Fitting a nanobody to a cysteine-rich patch of an iron-sulfur protein

How does a binder grip a surface that offers few polar side chains? The site here, on a 4Fe-4S dicluster domain-containing protein from Paeniclostridium sordellii, consists of loops rich in proline and cysteine beside a short helical stretch. A partner has to find its hold among nonpolar groups, exposed backbone and a few charges.

The target sequence is: MIDNLGEKFKSKIKVDCTACKYCIPCPRGVNIPGCFEALNNASMFDDVESVKINMYKFIEENESDASMCIECGKCEAMCPQHINIIDKLKEVKYTFK

The starting nanobody is: QVKLQESGGGLVQPGESLTLSCAVSVRDFSNYFMGWYRQAPGKQREMVASITSDGRTWYLDSVKGRFTVSRDNTKNTVKLQMNSLKPEDTAIYYCNALVPTEYGPAEYWGQGTQVTVSS

Structure prediction before any mutation:
Amino acid sequence: MIDNLGEKFKSKIKVDCTACKYCIPCPRGVNIPGCFEALNNASMFDDVESVKINMYKFIEENESDASMCIECGKCEAMCPQHINIIDKLKEVKYTFK
Amino acid sequence: QVKLQESGGGLVQPGESLTLSCAVSVRDFSNYFMGWYRQAPGKQREMVASITSDGRTWYLDSVKGRFTVSRDNTKNTVKLQMNSLKPEDTAIYYCNALVPTEYGPAEYWGQGTQVTVSS
Repeated sequence: MIDNLGEKFKSKIKVDCTACKYCIPCPRGVNIPGCFEALNNASMFDDVESVKINMYKFIEENESDASMCIECGKCEAMCPQHINIIDKLKEVKYTFK
Repeated sequence: QVKLQESGGGLVQPGESLTLSCAVSVRDFSNYFMGWYRQAPGKQREMVASITSDGRTWYLDSVKGRFTVSRDNTKNTVKLQMNSLKPEDTAIYYCNALVPTEYGPAEYWGQGTQVTVSS
């Protein structure tokens, strides 16, 4: 049971971000690891509204949410996981709109 | 030591063109993400154009269609062609270089070159 639960949580991870912060600083101040943590939690717990209120709203209040992205590509150039960060930030924006 | 040197700034009339150049003293220049930033008096520095190691470009909306960034990996240079210049383009323009390393990203800046578009 515990192994199956762990596998179920892993299968719901949307973005394989290690929070290494190589993408920081963003020219527009996007908190990229924070945005991805919120996206993953919303998927893992099947509860977008709770994650929005308890996590993503603080990112928005700090003006560091996905809507600030200008798609410049700096973050993708530095990411050691080769994440398509711009596309994933669009998913974050859609998820928490 | 990584050194970036901008050139090509000056005073121009609205509608005229300038070409900025950035010479970069590195051996692995083709691995660098290169950017042009500008800073007007009293404003924060903003990215206006960038070019990836494999040649993909990005432009700030207010300069898109007027500015063109390019790189020459054999001469270790990045250029910013600025056409149809407007008074709001007046700023110090900075070359920026960014490369991933085993200790994290390394970022380098030039000293800047002044572009003034008369109003």

Residues are numbered sequentially along each chain, with no antibody numbering scheme. All structures and binding outcomes here are computed, and none has been measured.

At the start, the nanobody's F33, in CDR1, rests against the target's G73, K74 and A77, while its framework residue M47 covers P27 and C72. In CDR2, S50 hydrogen-bonds to the backbone of target C72, and W58 to that of I70. From CDR3, L98, P100 and P105 gather around the target's M78, and E107 forms a salt bridge with K74. Replacements are always in the nanobody, and each design is built on and compared with the template, meaning the best design so far.

The first design is F33T/V99T, and predicted affinity decreases. F33 lies across the target's G73, K74 and A77, while V99, in CDR3, only grazes M78. With threonine at both positions, no reliable complex emerges. Losing the broad ring is a plausible cause, but the paired change cannot establish that.

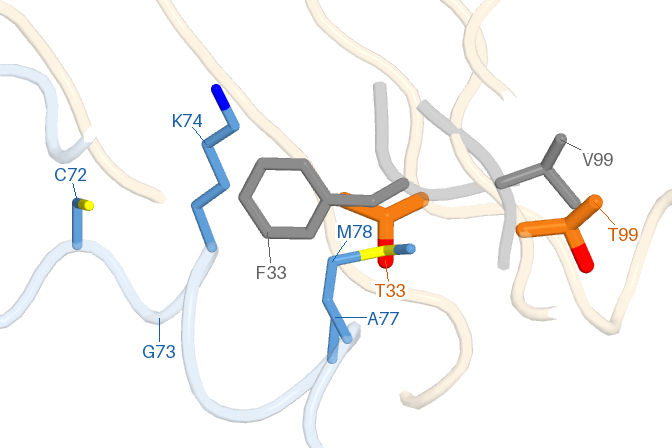
F33T/V99T near target G73, K74, A77 and M78, with old side chains gray, new ones orange and target residues blue. Each close-up shows one of several predicted models, with close polar atoms joined by dashes; the text goes by what most predictions agree on, which may be fewer bonds.

V99E alone also lowers predicted affinity. A valine at the fringe of target M78 becomes a charged glutamate, and the binding mode turns uncertain. So faint a contact explains little, though valine may help shape CDR3.

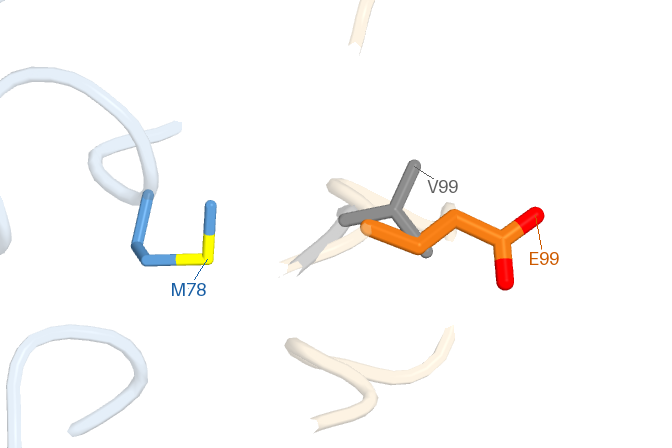
V99E beside target M78.

With P105Y, predicted affinity decreases. This CDR3 proline sits against the target's Y22 and M78. Tyrosine offers more surface but frees a backbone that proline restrains, and the variant has no dependable placement on the target.

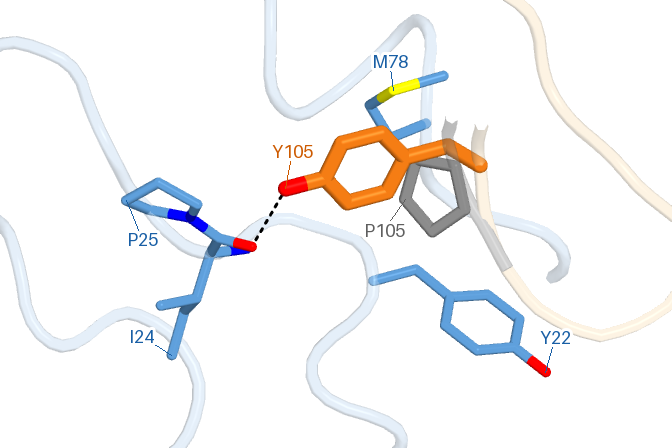
P105Y with target Y22, I24, P25 and M78.

Y103M leaves predicted affinity about the same. Tyrosine and methionine alike just brush the target's Y22, suggesting that this CDR3 position depends little on an aromatic ring.

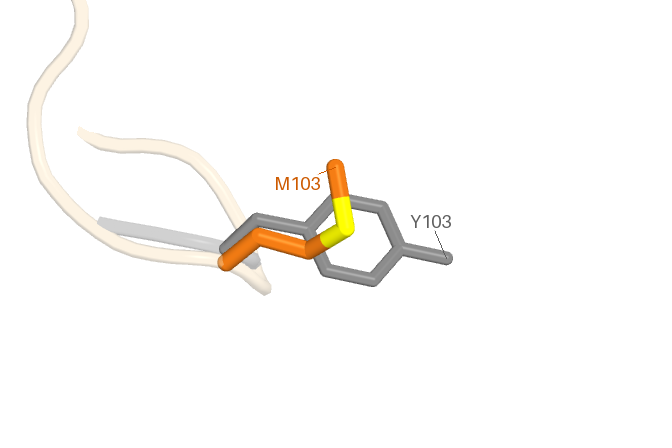
Y103M, with no target residue close enough to be drawn.

Next comes F33L/P105S, for which predicted affinity falls. Leucine replaces the flat ring over target G73 with a branched group, and serine replaces the proline against Y22 and M78 with a small polar one. The complex is no longer well defined, and either change could be responsible.

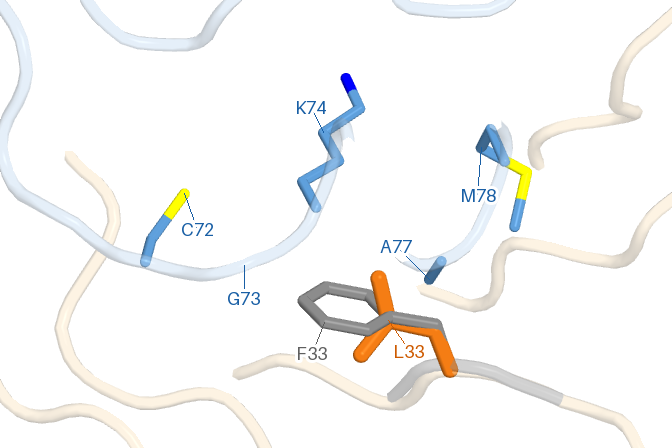
F33L, laid onto the template's pose, near target G73, K74, A77 and M78.

F33M on its own decreases predicted affinity. Methionine is hydrophobic too, yet no convincing arrangement succeeds the contacts with target G73, K74 and A77. Glycine leaves the backbone exposed, and a rigid, flat ring probably covers it better than a flexible chain.

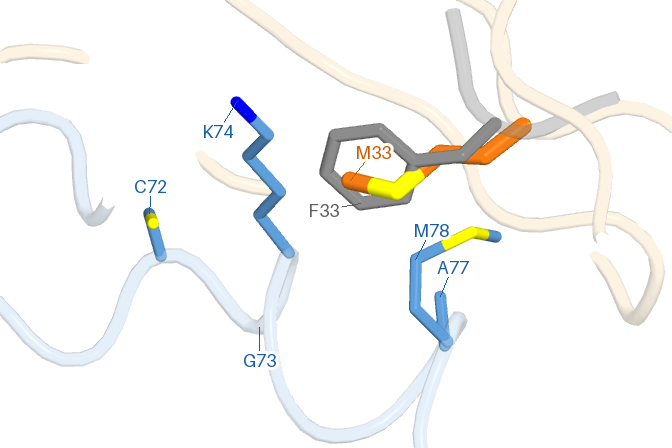
F33M facing target C72, G73, K74, A77 and M78.

Predicted affinity drops with P105M. Methionine could in principle offer nonpolar contact to target Y22 and M78, as proline does, but the nanobody's position becomes unclear. Greasiness alone seems insufficient.

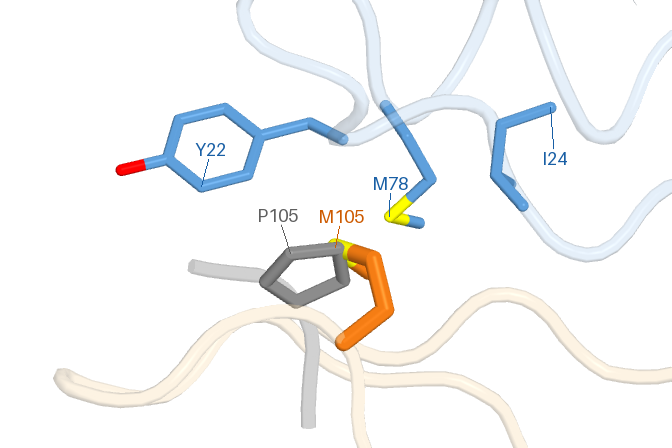
P105M next to target Y22, I24 and M78.

For P105A, predicted affinity again decreases. Alanine is unlikely to crowd target Y22 or M78, yet it too leaves the complex unresolved. With small and large substitutes faring alike, the likely requirement is proline's own ring and the bend it holds in CDR3.

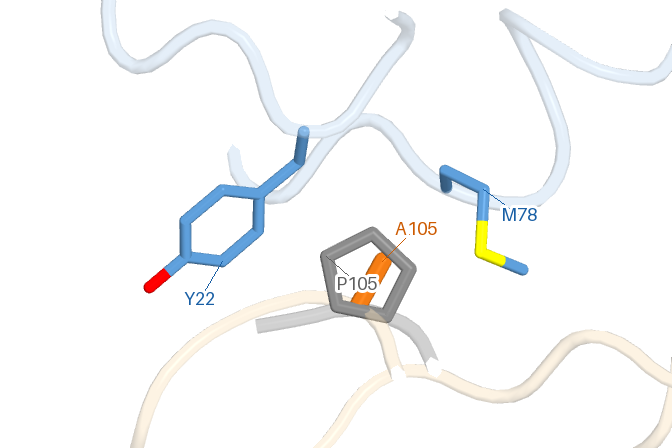
P105A with target Y22 and M78.

The replacement F33W lowers predicted affinity. Tryptophan keeps an aromatic face for target G73, K74 and A77, but gives no trustworthy pose. The spot appears to suit phenylalanine's size as well as its flatness.

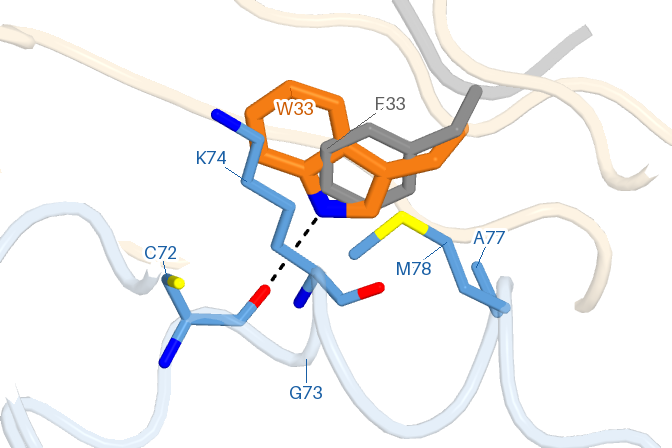
F33W near target C72, G73, K74, A77 and M78.

With W58Y/P100R, predicted affinity increases. Y58 still rests on the target's I70 and C72, but gives up tryptophan's contact with E71 and its hydrogen bond to I70. Where P100 touched only M78, R100 extends across Y22, M78, C79 and P80 and hydrogen-bonds to the backbone of C79. Arginine suits such a surface, with a long stem for packing and a tip that donates hydrogen bonds to carbonyls. That reach may explain the gain, although neither replacement is tested alone. Both are carried into the new template.

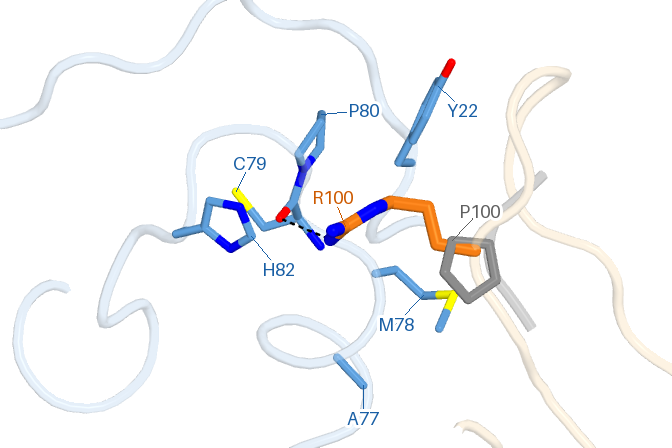
P100R among target Y22, A77, M78, C79, P80 and H82.

D54E makes little difference to predicted affinity. Neither acid at this CDR2 position keeps a lasting contact with the target, so the extra length presumably just reaches into solvent.

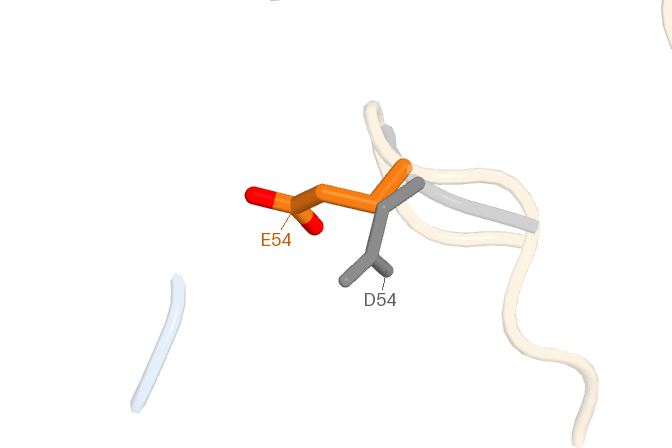
D54E, with no target residue near enough to show.

For F33S/L98R, predicted affinity decreases sharply. In the template, F33 covers target C72, G73, K74 and A77, and L98 leans on K74 and M78. No credible complex remains. Serine removes the ring and arginine brings a positive charge toward K74, so either could be costly.

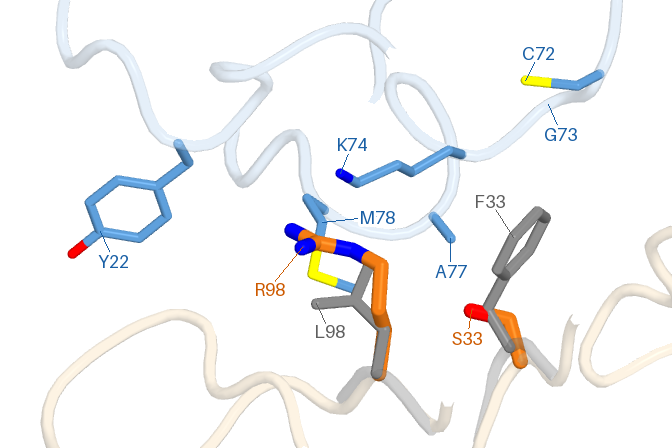
F33S/L98R, laid onto the template's pose, with target C72, G73, K74, A77 and M78.

F33Q/R56I likewise brings a large decrease in predicted affinity. Glutamine puts a polar amide where the ring met target C72 through A77, and isoleucine removes a CDR2 charge that only skims E76. The pose becomes uncertain. Earlier results cast suspicion on position 33, without clearing R56I.

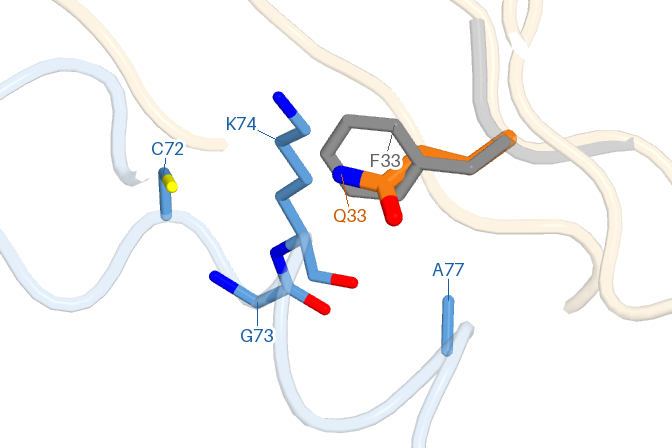
F33Q, laid onto the template's pose, near target C72, G73, K74 and A77.

Predicted affinity declines with R56H/L98H. The light touch of R56 on target E76 and the packing of L98 on K74 and M78 give way to a poorly defined complex. A rigid, polar histidine may fit badly at 98, but the two effects cannot be separated.

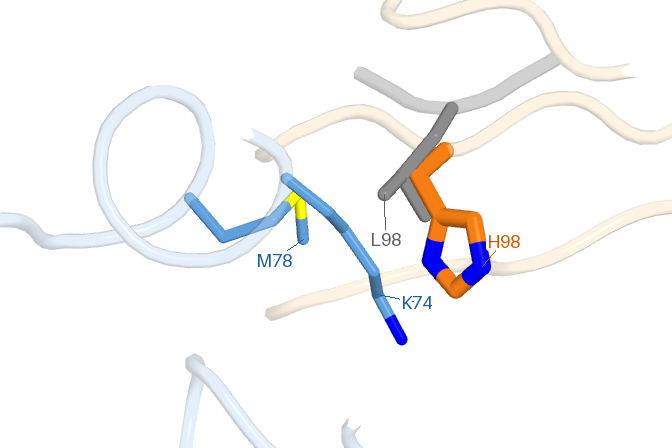
L98H beside target K74 and M78.

With L98A, predicted affinity increases greatly. Alanine keeps leucine's contact with target M78 but no longer reaches K74. Elsewhere, R100 shifts its hydrogen bond from the backbone of C79 to that of M78, F33 loses touch with A77, and S50 loses its bond to C72. These contacts do not account for the gain by themselves. Perhaps less bulk lets CDR3 settle more comfortably, which would also fit the results with arginine and histidine here. A98 joins the template.

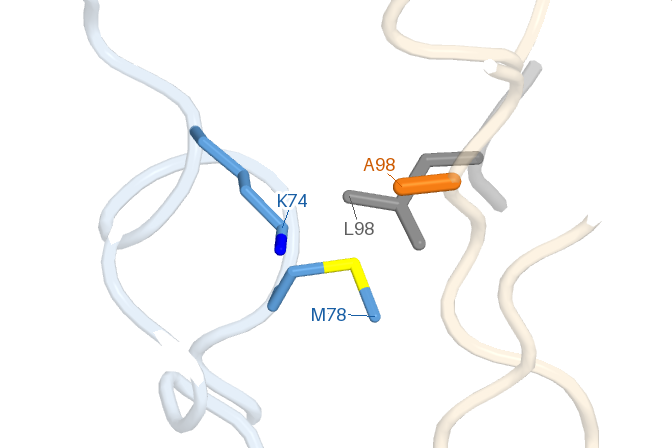
L98A with target K74 and M78.

V99K/E107Y causes a steep decrease in predicted affinity. Lysine adds a charge at the edge of target M78, tyrosine removes the acid that pairs with K74, and no reliable pose is found. Both are plausible liabilities.

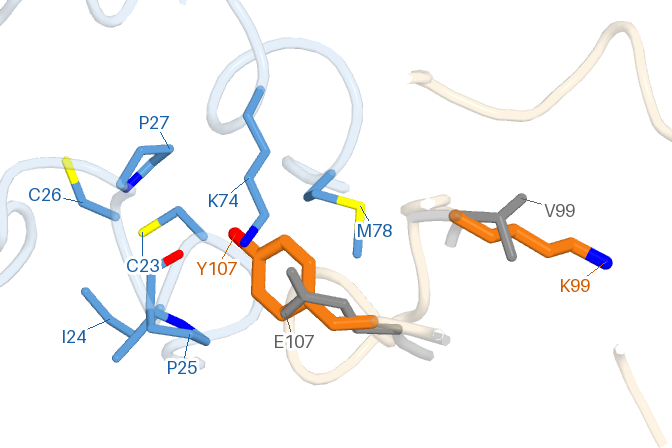
V99K/E107Y, laid onto the template's pose, near target P25, P27, K74 and M78.

E107Q alone decreases predicted affinity by a wide margin. Glutamine has nearly the shape of glutamate but cannot form its salt bridge with target K74, and the binding mode becomes unclear. This points to the negative charge itself as the requirement.

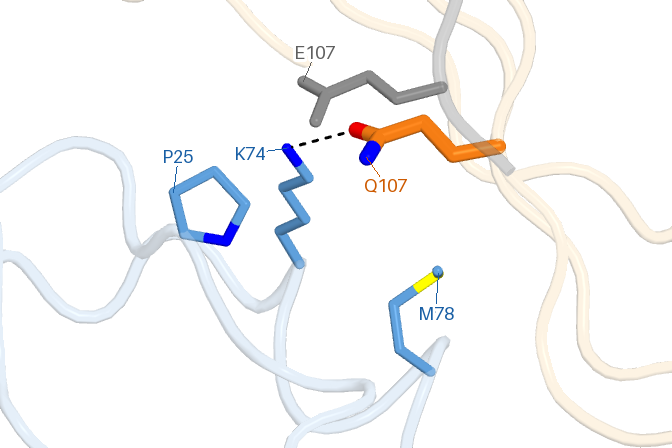
E107Q near target P25, K74 and M78.

The best design overall is W58Y/L98A/P100R. Its predicted affinity is far higher than that of the starting nanobody, though confidence in the modelled interface is only moderate.

Its sequence is: QVKLQESGGGLVQPGESLTLSCAVSVRDFSNYFMGWYRQAPGKQREMVASITSDGRTYYLDSVKGRFTVSRDNTKNTVKLQMNSLKPEDTAIYYCNAAVRTEYGPAEYWGQGTQVTVSS

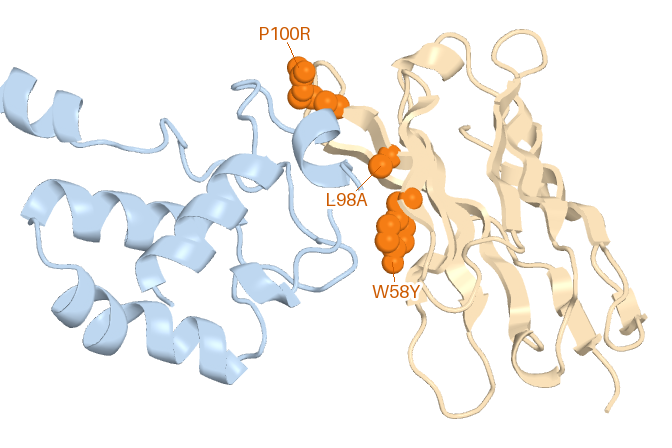
The final complex, with the target pale blue, the nanobody pale orange and the side chains changed from the start as orange spheres.

For this target, the predictions favor a phenylalanine at binder position 33 over the target's C72, G73 and K74, a proline at 105 against Y22, and a glutamate at 107 paired with K74. They favor a small alanine at 98 beside M78. They also favor, as a pair, tyrosine at 58 on I70 and C72 and arginine at 100 spanning Y22 and M78 through P80 while bonding to the backbone. The binder's M47 covers P27 and C72, though no alternative is tested, and positions 54 and 103 tolerate the replacements tried. The changes to avoid, by these predictions, are replacing F33 or P105, neutralizing E107, putting a charge at 99 and, less certainly, placing a bulky polar side chain at 98.